Mutational analysis of a minibinder against a PaaI family thioesterase

The site on this alphaproteobacterial PaaI family thioesterase posed a mixed chemical problem: a binder had to cover nonpolar side chains on helices and strands while accommodating the lysines and arginines among them.

Target sequence: MTDATLTDAPLPDGWKAMRIGGLWDAIGPLLARRDGDSWRYGLQTDARHANPVGLIHGGTLTALLDHAMTLIALTANDKQPAVTVQMETRFLSAARPGDLLEADARLDRRTGSMMFLSCTLSVAGDEIATGSAIMKAARAQREDAR

Starting 67-residue minibinder: PKTFKTLEEGKAHVRNVIEGLKADKDFTPYEKAQGLANVIALVDLDLEPGLSFTDEDMQEFFDELES

Modelled complex:
């Protein structure tokens, strides 16, 4: 009996599908799981995410790192927008289709509208990749001095 | 608290964000659209269990940004 294959597959226990369009229509859904007063993010991988040799594509890992850090930045910015100014990714170990990638992002520092984030991707506790980002928070009013 | 108790509370937050984005001079149009998409997704995630935005709600938000 074939189990669910892609978009209709059951979600991992405790995870919810986020409704984000664009890239995530093709490689999603981006997943979220409650973690205390915040969220952890993740991606259930399959063949869509693989590179030609059957390992999870570095671009997939980078996309997950970026979005997880962005969502944590939004959370730290009273659920208001933030945009990535710069990010770095280090690829440490391979992941394979079928792996559940878990992203643990955190705000390292904030100075005014500048936010500094880091994130670790893991599969079953084994580190796959790390990322860092500088983000700019949106403001509801002009950026000038008060 | 981080949970929105009603759809109207969630929508009010998103609309306040849209007003801020319309006034923003630093974000490009692409960044505004992407930023709004991420806010909608996070607010939807934080709605009271059993509540969610419809596809029509989400489309209305983007239409409001473009208006």
């Amino acid at each position: 009996m074939t189990d669910a294959t892609l978009t209709d597959a059951p979600l991992p226990d405790g995870w919810k599908a986020m409704r984000i369009g664009g890239l995530w229509d093709a490689i999603g859904p981006l997943l979220a799981r409650r973690d205390g007063d915040s969220w952890r993010y993740g991606l259930q991988t399959d063949a869509r995410h693989a590179n030609p040799v059957g390992l999870i594509h570095g671009g997939t890992l980078t996309a997950l790192l970026d979005h997880a850090m962005t969502l944590i930045a939004l959370t730290a910015n009273d659920k208001q927008p933030a945009v990535t100014v710069q990010m770095e990714t280090r690829f440490l170990s391979a992941a394979r289709p079928g792996d559940l990638l878990e992203a643990d992002a955190r705000l390292d520092r904030r100075t005014g509208s500048m936010m500094f984030l880091s994130c670790t991707l893991s599969v079953a506790g084994d580190e796959i990749a790390t990322g860092s980002a500088i983000m700019k928070a949106a403001r509801a009013q002009r950026e000038d001095a008060r | 608290p981080k949970t929105f108790k009603t759809l109207e509370e969630g929508k009010a937050h998103v609309r306040n964000v849209i007003e801020g984005l319309k006034a923003d001079k630093d974000f490009t149009p692409y960044e505004k659209a992407q930023g709004l998409a991420n806010v909608i997704a996070l607010v939807d995630l934080d709605l009271e269990p059993g509540l969610s935005f419809t596809d029509e709600d989400m489309q209305e938000f983007f239409d409001e940004l473009e208006s």

All structures were predicted, and every change in binding was computed from those predictions rather than measured. Each candidate was made from, and compared with, the best design so far. Target residues are identified as such; all others belong to the binder.

Candidate 1. The variant combining E31->D, A41->M and D44->A, all in helix 2, was predicted to bind less well. D31 still rested against target V83, and A44 gave up a marginal contact with target R19. M41 reached beyond target I20 to target H67, which lost its hydrogen bond to N38. Crowding by methionine was a possible, but not isolated, cause.

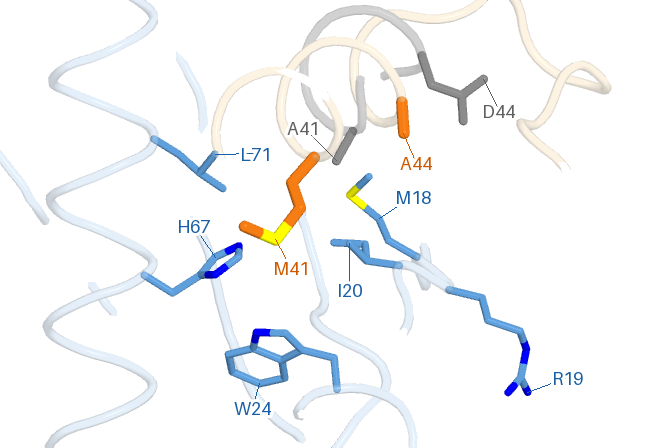
A41->M and D44->A near target R19, I20 and H67, with old side chains gray, new ones orange and target residues blue. In every panel, a dashed line is a polar contact in that particular model; the description keeps to bonds found in a majority of the models.

Candidate 2. The computed binding call for H13->Y, D55->E and M58->E was a large loss. In helix 1, tyrosine moved a hydrogen bond from the backbone of target K79 to that of target D78. In helix 3, the salt bridge to target R19 passed from position 55 to 58, replacing the methionine's packing.

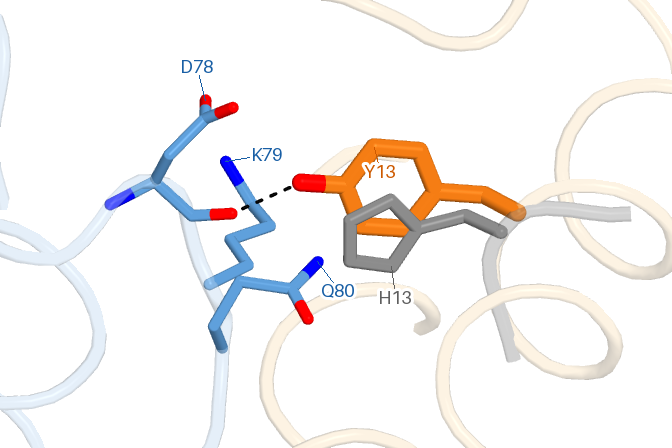
H13->Y beside target D78, K79 and Q80.

Candidate 3. According to the model, L45->V likely diminished binding. This helix 2 leucine had nestled among target K16, M18, A32 and W39. Valine gained a backbone hydrogen bond to target K16 but no longer reached target A32, and D46 lost its hydrogen bond to target W39. Leucine's length appeared useful.

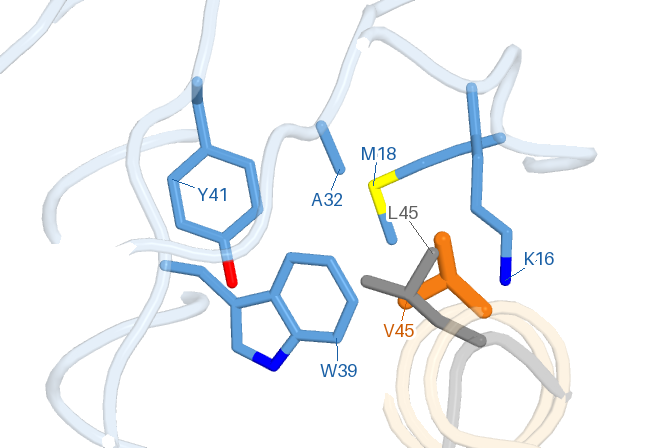
L45->V among target K16, M18, A32 and W39.

Candidate 4. The V17->I, G35->P and D55->L variant showed far poorer predicted binding. It could not be placed reliably on the target, so its contacts were unknown. Proline may have distorted helix 2 near target P81, and leucine could not preserve the salt bridge to target R19.

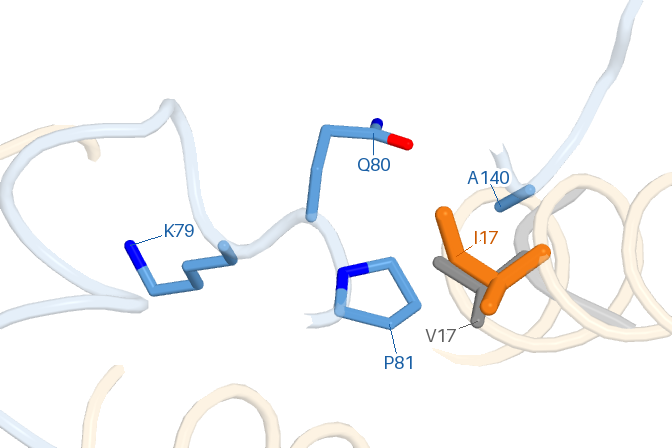
V17->I near target Q80 and P81.

Candidate 5. Together, K2->G, L45->V and M58->Q were judged inconsequential for modelled binding. Loop position 2 lost its hold on target K79, V45 again fell short of target A32, and Q58 only grazed target R19. The contacts did not explain why L45->V was tolerated in this company.

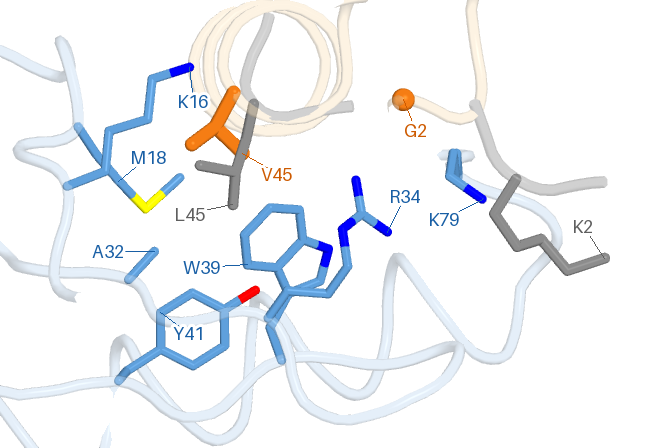
L45->V and K2->G with target M18, R34, W39 and K79.

Candidate 6. For D26->T, the prediction was no change in binding. This loop residue traded packing and a salt bridge with target K136 for a backbone hydrogen bond, suggesting that its charge was dispensable.

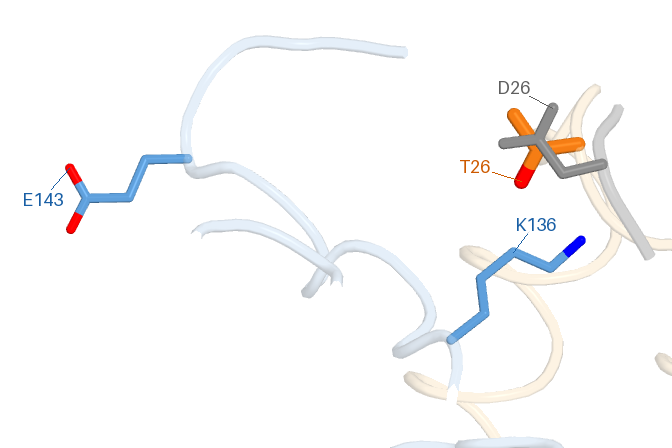
D26->T near target K136 and E143.

Candidate 7. The model indicated that D55->E alone likely had no effect on binding. The longer acid retained the salt bridge to target R19, and D44 formed another. Candidate 2's loss therefore probably involved its other mutations.

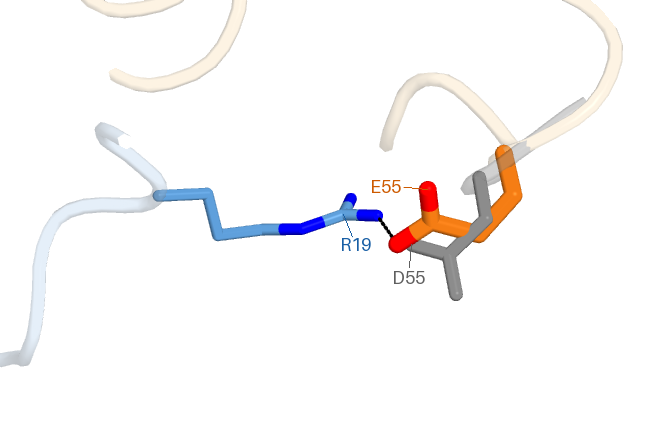
D55->E beside target R19.

Candidate 8. The L21->R, A41->S and L45->Y variant displayed much poorer computed binding, and no dependable arrangement emerged. Polar groups replaced the nonpolar partners of target P81 and I20, while tyrosine may have been too bulky beside target W39.

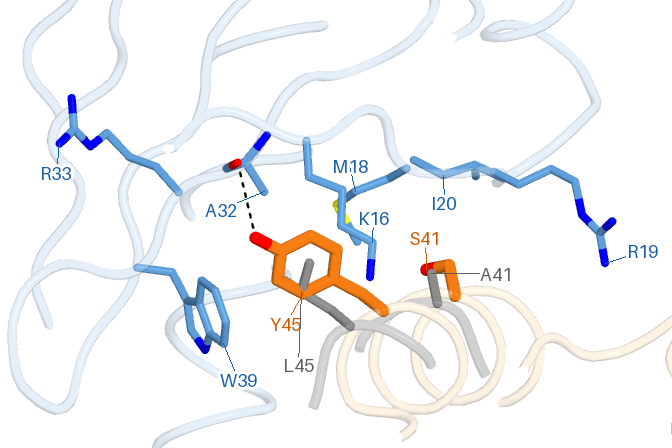
L45->Y and A41->S near target M18, I20 and W39.

Candidate 9. The predicted verdict on F4->R, N38->R and L45->P was strongly detrimental, with the complex too uncertain to interpret. Plausible liabilities included positive charge where F4 had leaned on target K79, a bulky replacement for the hydrogen-bond partner of target H67, and proline in helix 2.

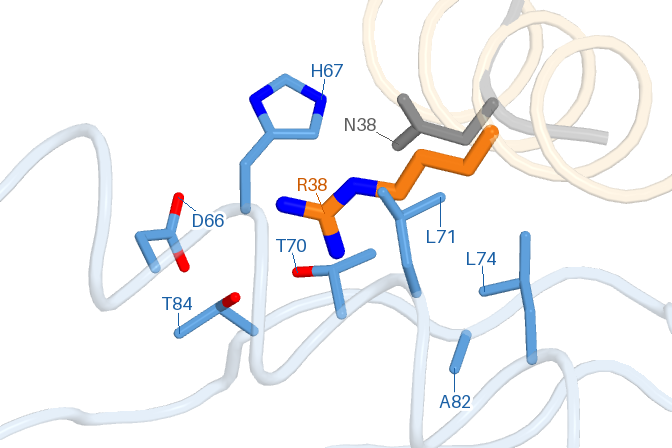
N38->R, laid onto the earlier design's pose, near target H67, T70 and L74.

Candidate 10. The modelled binding call for E31->N was no change. Asparagine lay against target V83 as glutamate had, so this contact apparently needed no negative charge.

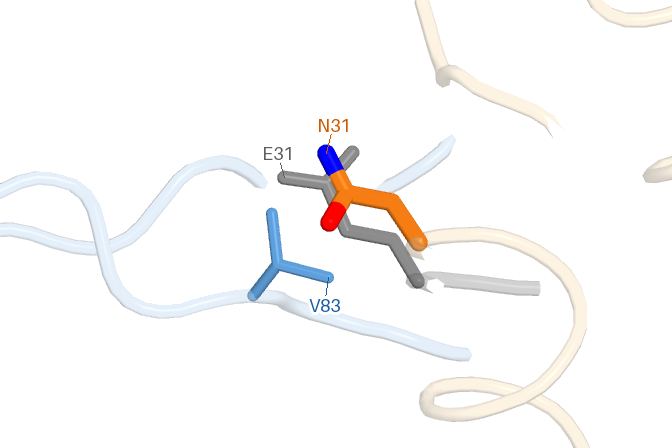
E31->N beside target V83.

Candidate 11. By the model's account, D55->Y likely weakened binding. The salt bridge to target R19 disappeared, and the ring found no lasting partner. Given that glutamate was tolerated, this argued for an acid at position 55.

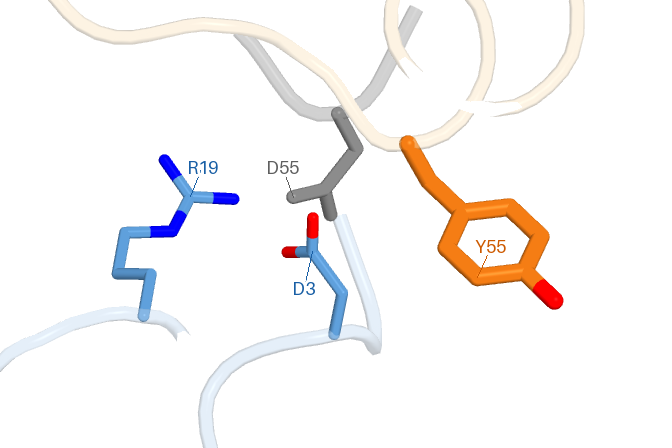
D55->Y with target D3 and R19.

Candidate 12. The L45->A variant showed poorer predicted binding. Alanine merely brushed target M18 and R19, vacating the patch that leucine had covered. Neighboring D46 lost its links to target R34 and W39, and N38 its hydrogen bond to target H67. Nonpolar bulk again seemed valuable here.

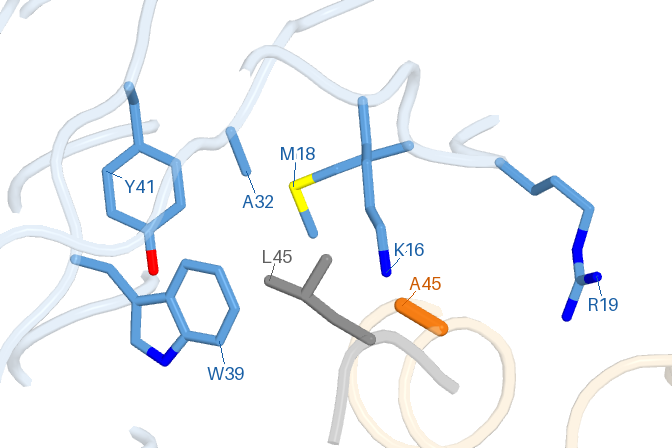
L45->A among target M18, R19, A32 and W39.

Candidate 13. The combination of T28->S, E31->M and N38->E was computed to be detrimental. Loop position 28 stayed out of contact, and M31 still met target V83. E38 rested on target T70 instead of hydrogen bonding to target H67, making it the likeliest, though unproven, cause.

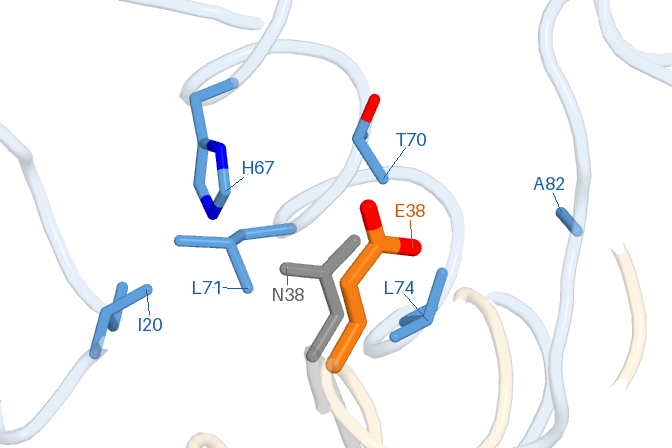
N38->E near target H67, T70 and L71.

Candidate 14. For L42->V, the expected result was a loss in binding. Both side chains reached from helix 2 to target L74 and K79, so the contacts alone gave no explanation. Valine, shorter and less suited to helices, may have fitted more loosely.

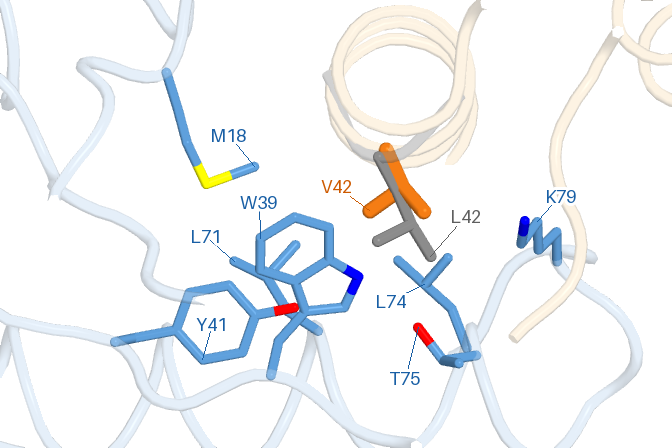
L42->V among target L71, L74, T75 and K79.

Candidate 15. The model suggested that K2->V, D24->E and F27->W likely left binding unaffected. In the loop, tryptophan extended phenylalanine's footprint on target V83 and A138 to target P81, A82, K136 and A137, while E24 remained peripheral. V2 lost contact with target K79, so opposing effects could not be excluded.

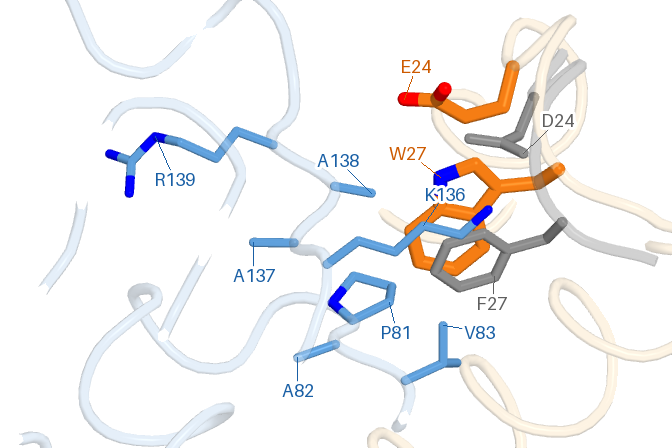
F27->W and D24->E near target P81, V83, K136 and A138.

Candidate 16. The K2->I, A33->R and D46->N variant showed better predicted binding and replaced the starting sequence as the best design so far. In helix 2, N46 gave up salt bridges to target R34 and K79, kept the hydrogen bond to target W39, and settled against target W39 and K79. I2 scarcely met target K79, and R33 had no stable target partner. A neutral amide may have been easier to bury than a carboxylate, but no mutation could be credited individually.

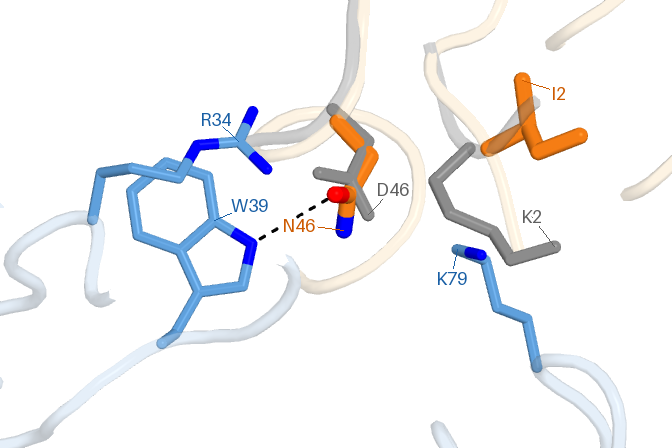
D46->N and K2->I with target R34, W39 and K79.

Candidate 17. The computed verdict on G20->S, G35->E and N46->Q was severely detrimental. S20 skimmed target A140, E35 pressed against target P81 and hydrogen bonded to the backbone of target A82, and Q46 switched its hydrogen bond from target W39 to target K79. Packing on target Q80, V83 and K136 was reduced elsewhere, suggesting that the larger side chains displaced the binder.

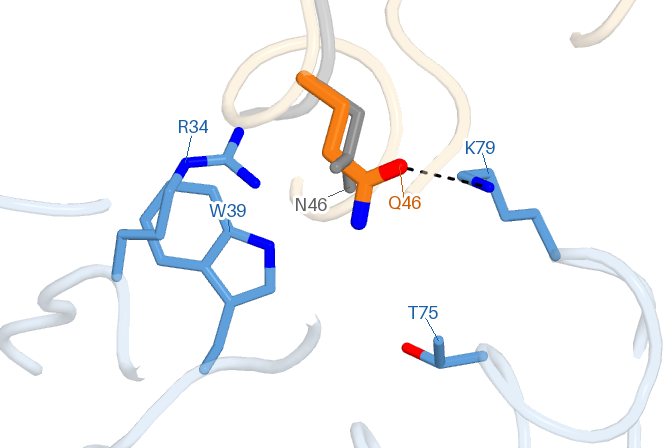
N46->Q near target R34, W39 and K79.

Candidate 18. The predicted binding call for F62->K was a gain, and the mutation was carried forward. Neither side chain at this helix 3 position steadily touched the target. Elsewhere, F27 reached target A137, and E31 and D44 formed salt bridges with target K136 and R19, respectively. The benefit was presumably indirect, perhaps through altered helix packing.

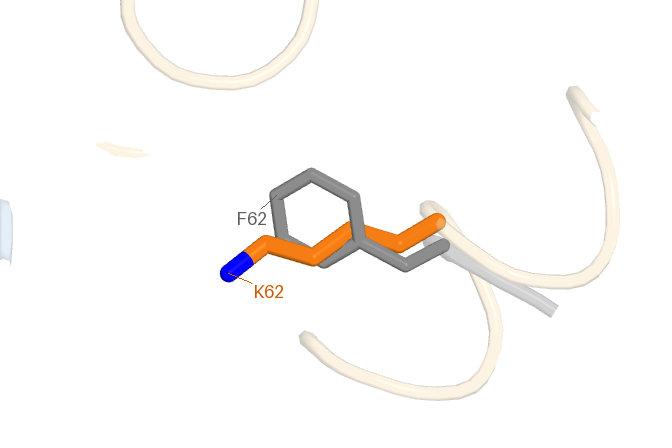
F62->K, with no target residue close enough to be drawn.

Candidate 19. According to the model, G35->D likely diminished binding greatly. Aspartate bore against target P81, which glycine had hardly touched, while D26 and F27 lost contacts with target K136, and F27 with target A137. As in candidate 17, a side chain here may have wedged the surfaces apart.

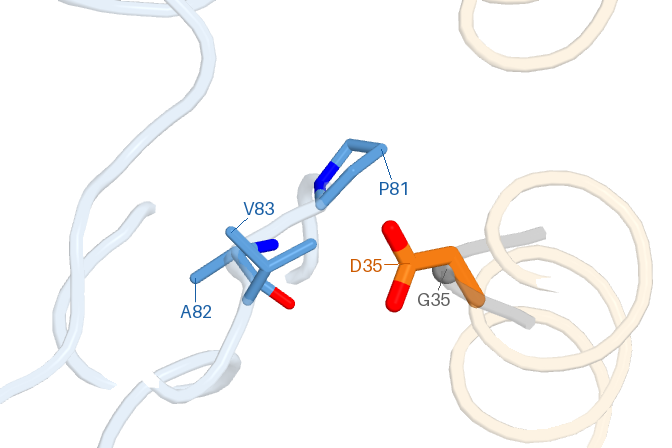
G35->D beside target P81, A82 and V83.

The best design overall was candidate 18, carrying K2->I, A33->R, D46->N and F62->K. It was predicted to bind far better than the start, with a confidently modelled interface.

Final sequence: PITFKTLEEGKAHVRNVIEGLKADKDFTPYEKRQGLANVIALVDLNLEPGLSFTDEDMQEFKDELES

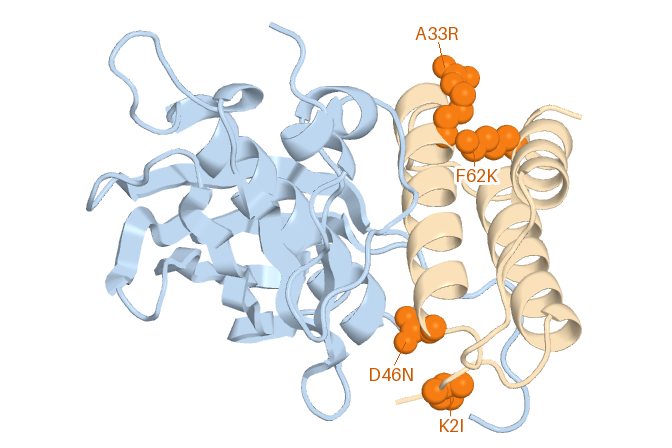
The final complex, with the target pale blue, the binder pale orange and side chains that differ from the start as orange spheres.

The predictions favored an interface centered on helix 2, with leucine at 42 against target L71 and L74 and leucine at 45 against target M18, A32 and W39. They also favored glycine at 35 beside target P81 and an acid at 55 for target R19. Less certainly, since these positions changed only in combinations, they favored asparagines at 38 and 46, hydrogen bonding to target H67 and W39. Nonpolar V17, L21 and F27 covered the region around target P81 and V83, while positions 2, 26 and 31 tolerated some variation. Away from the interface, lysine was preferred to phenylalanine at 62. The predictions generally disfavored shortening either helix 2 leucine, adding a side chain at 35 or removing the acid at 55, and both combinations that put proline in helix 2 fared far worse.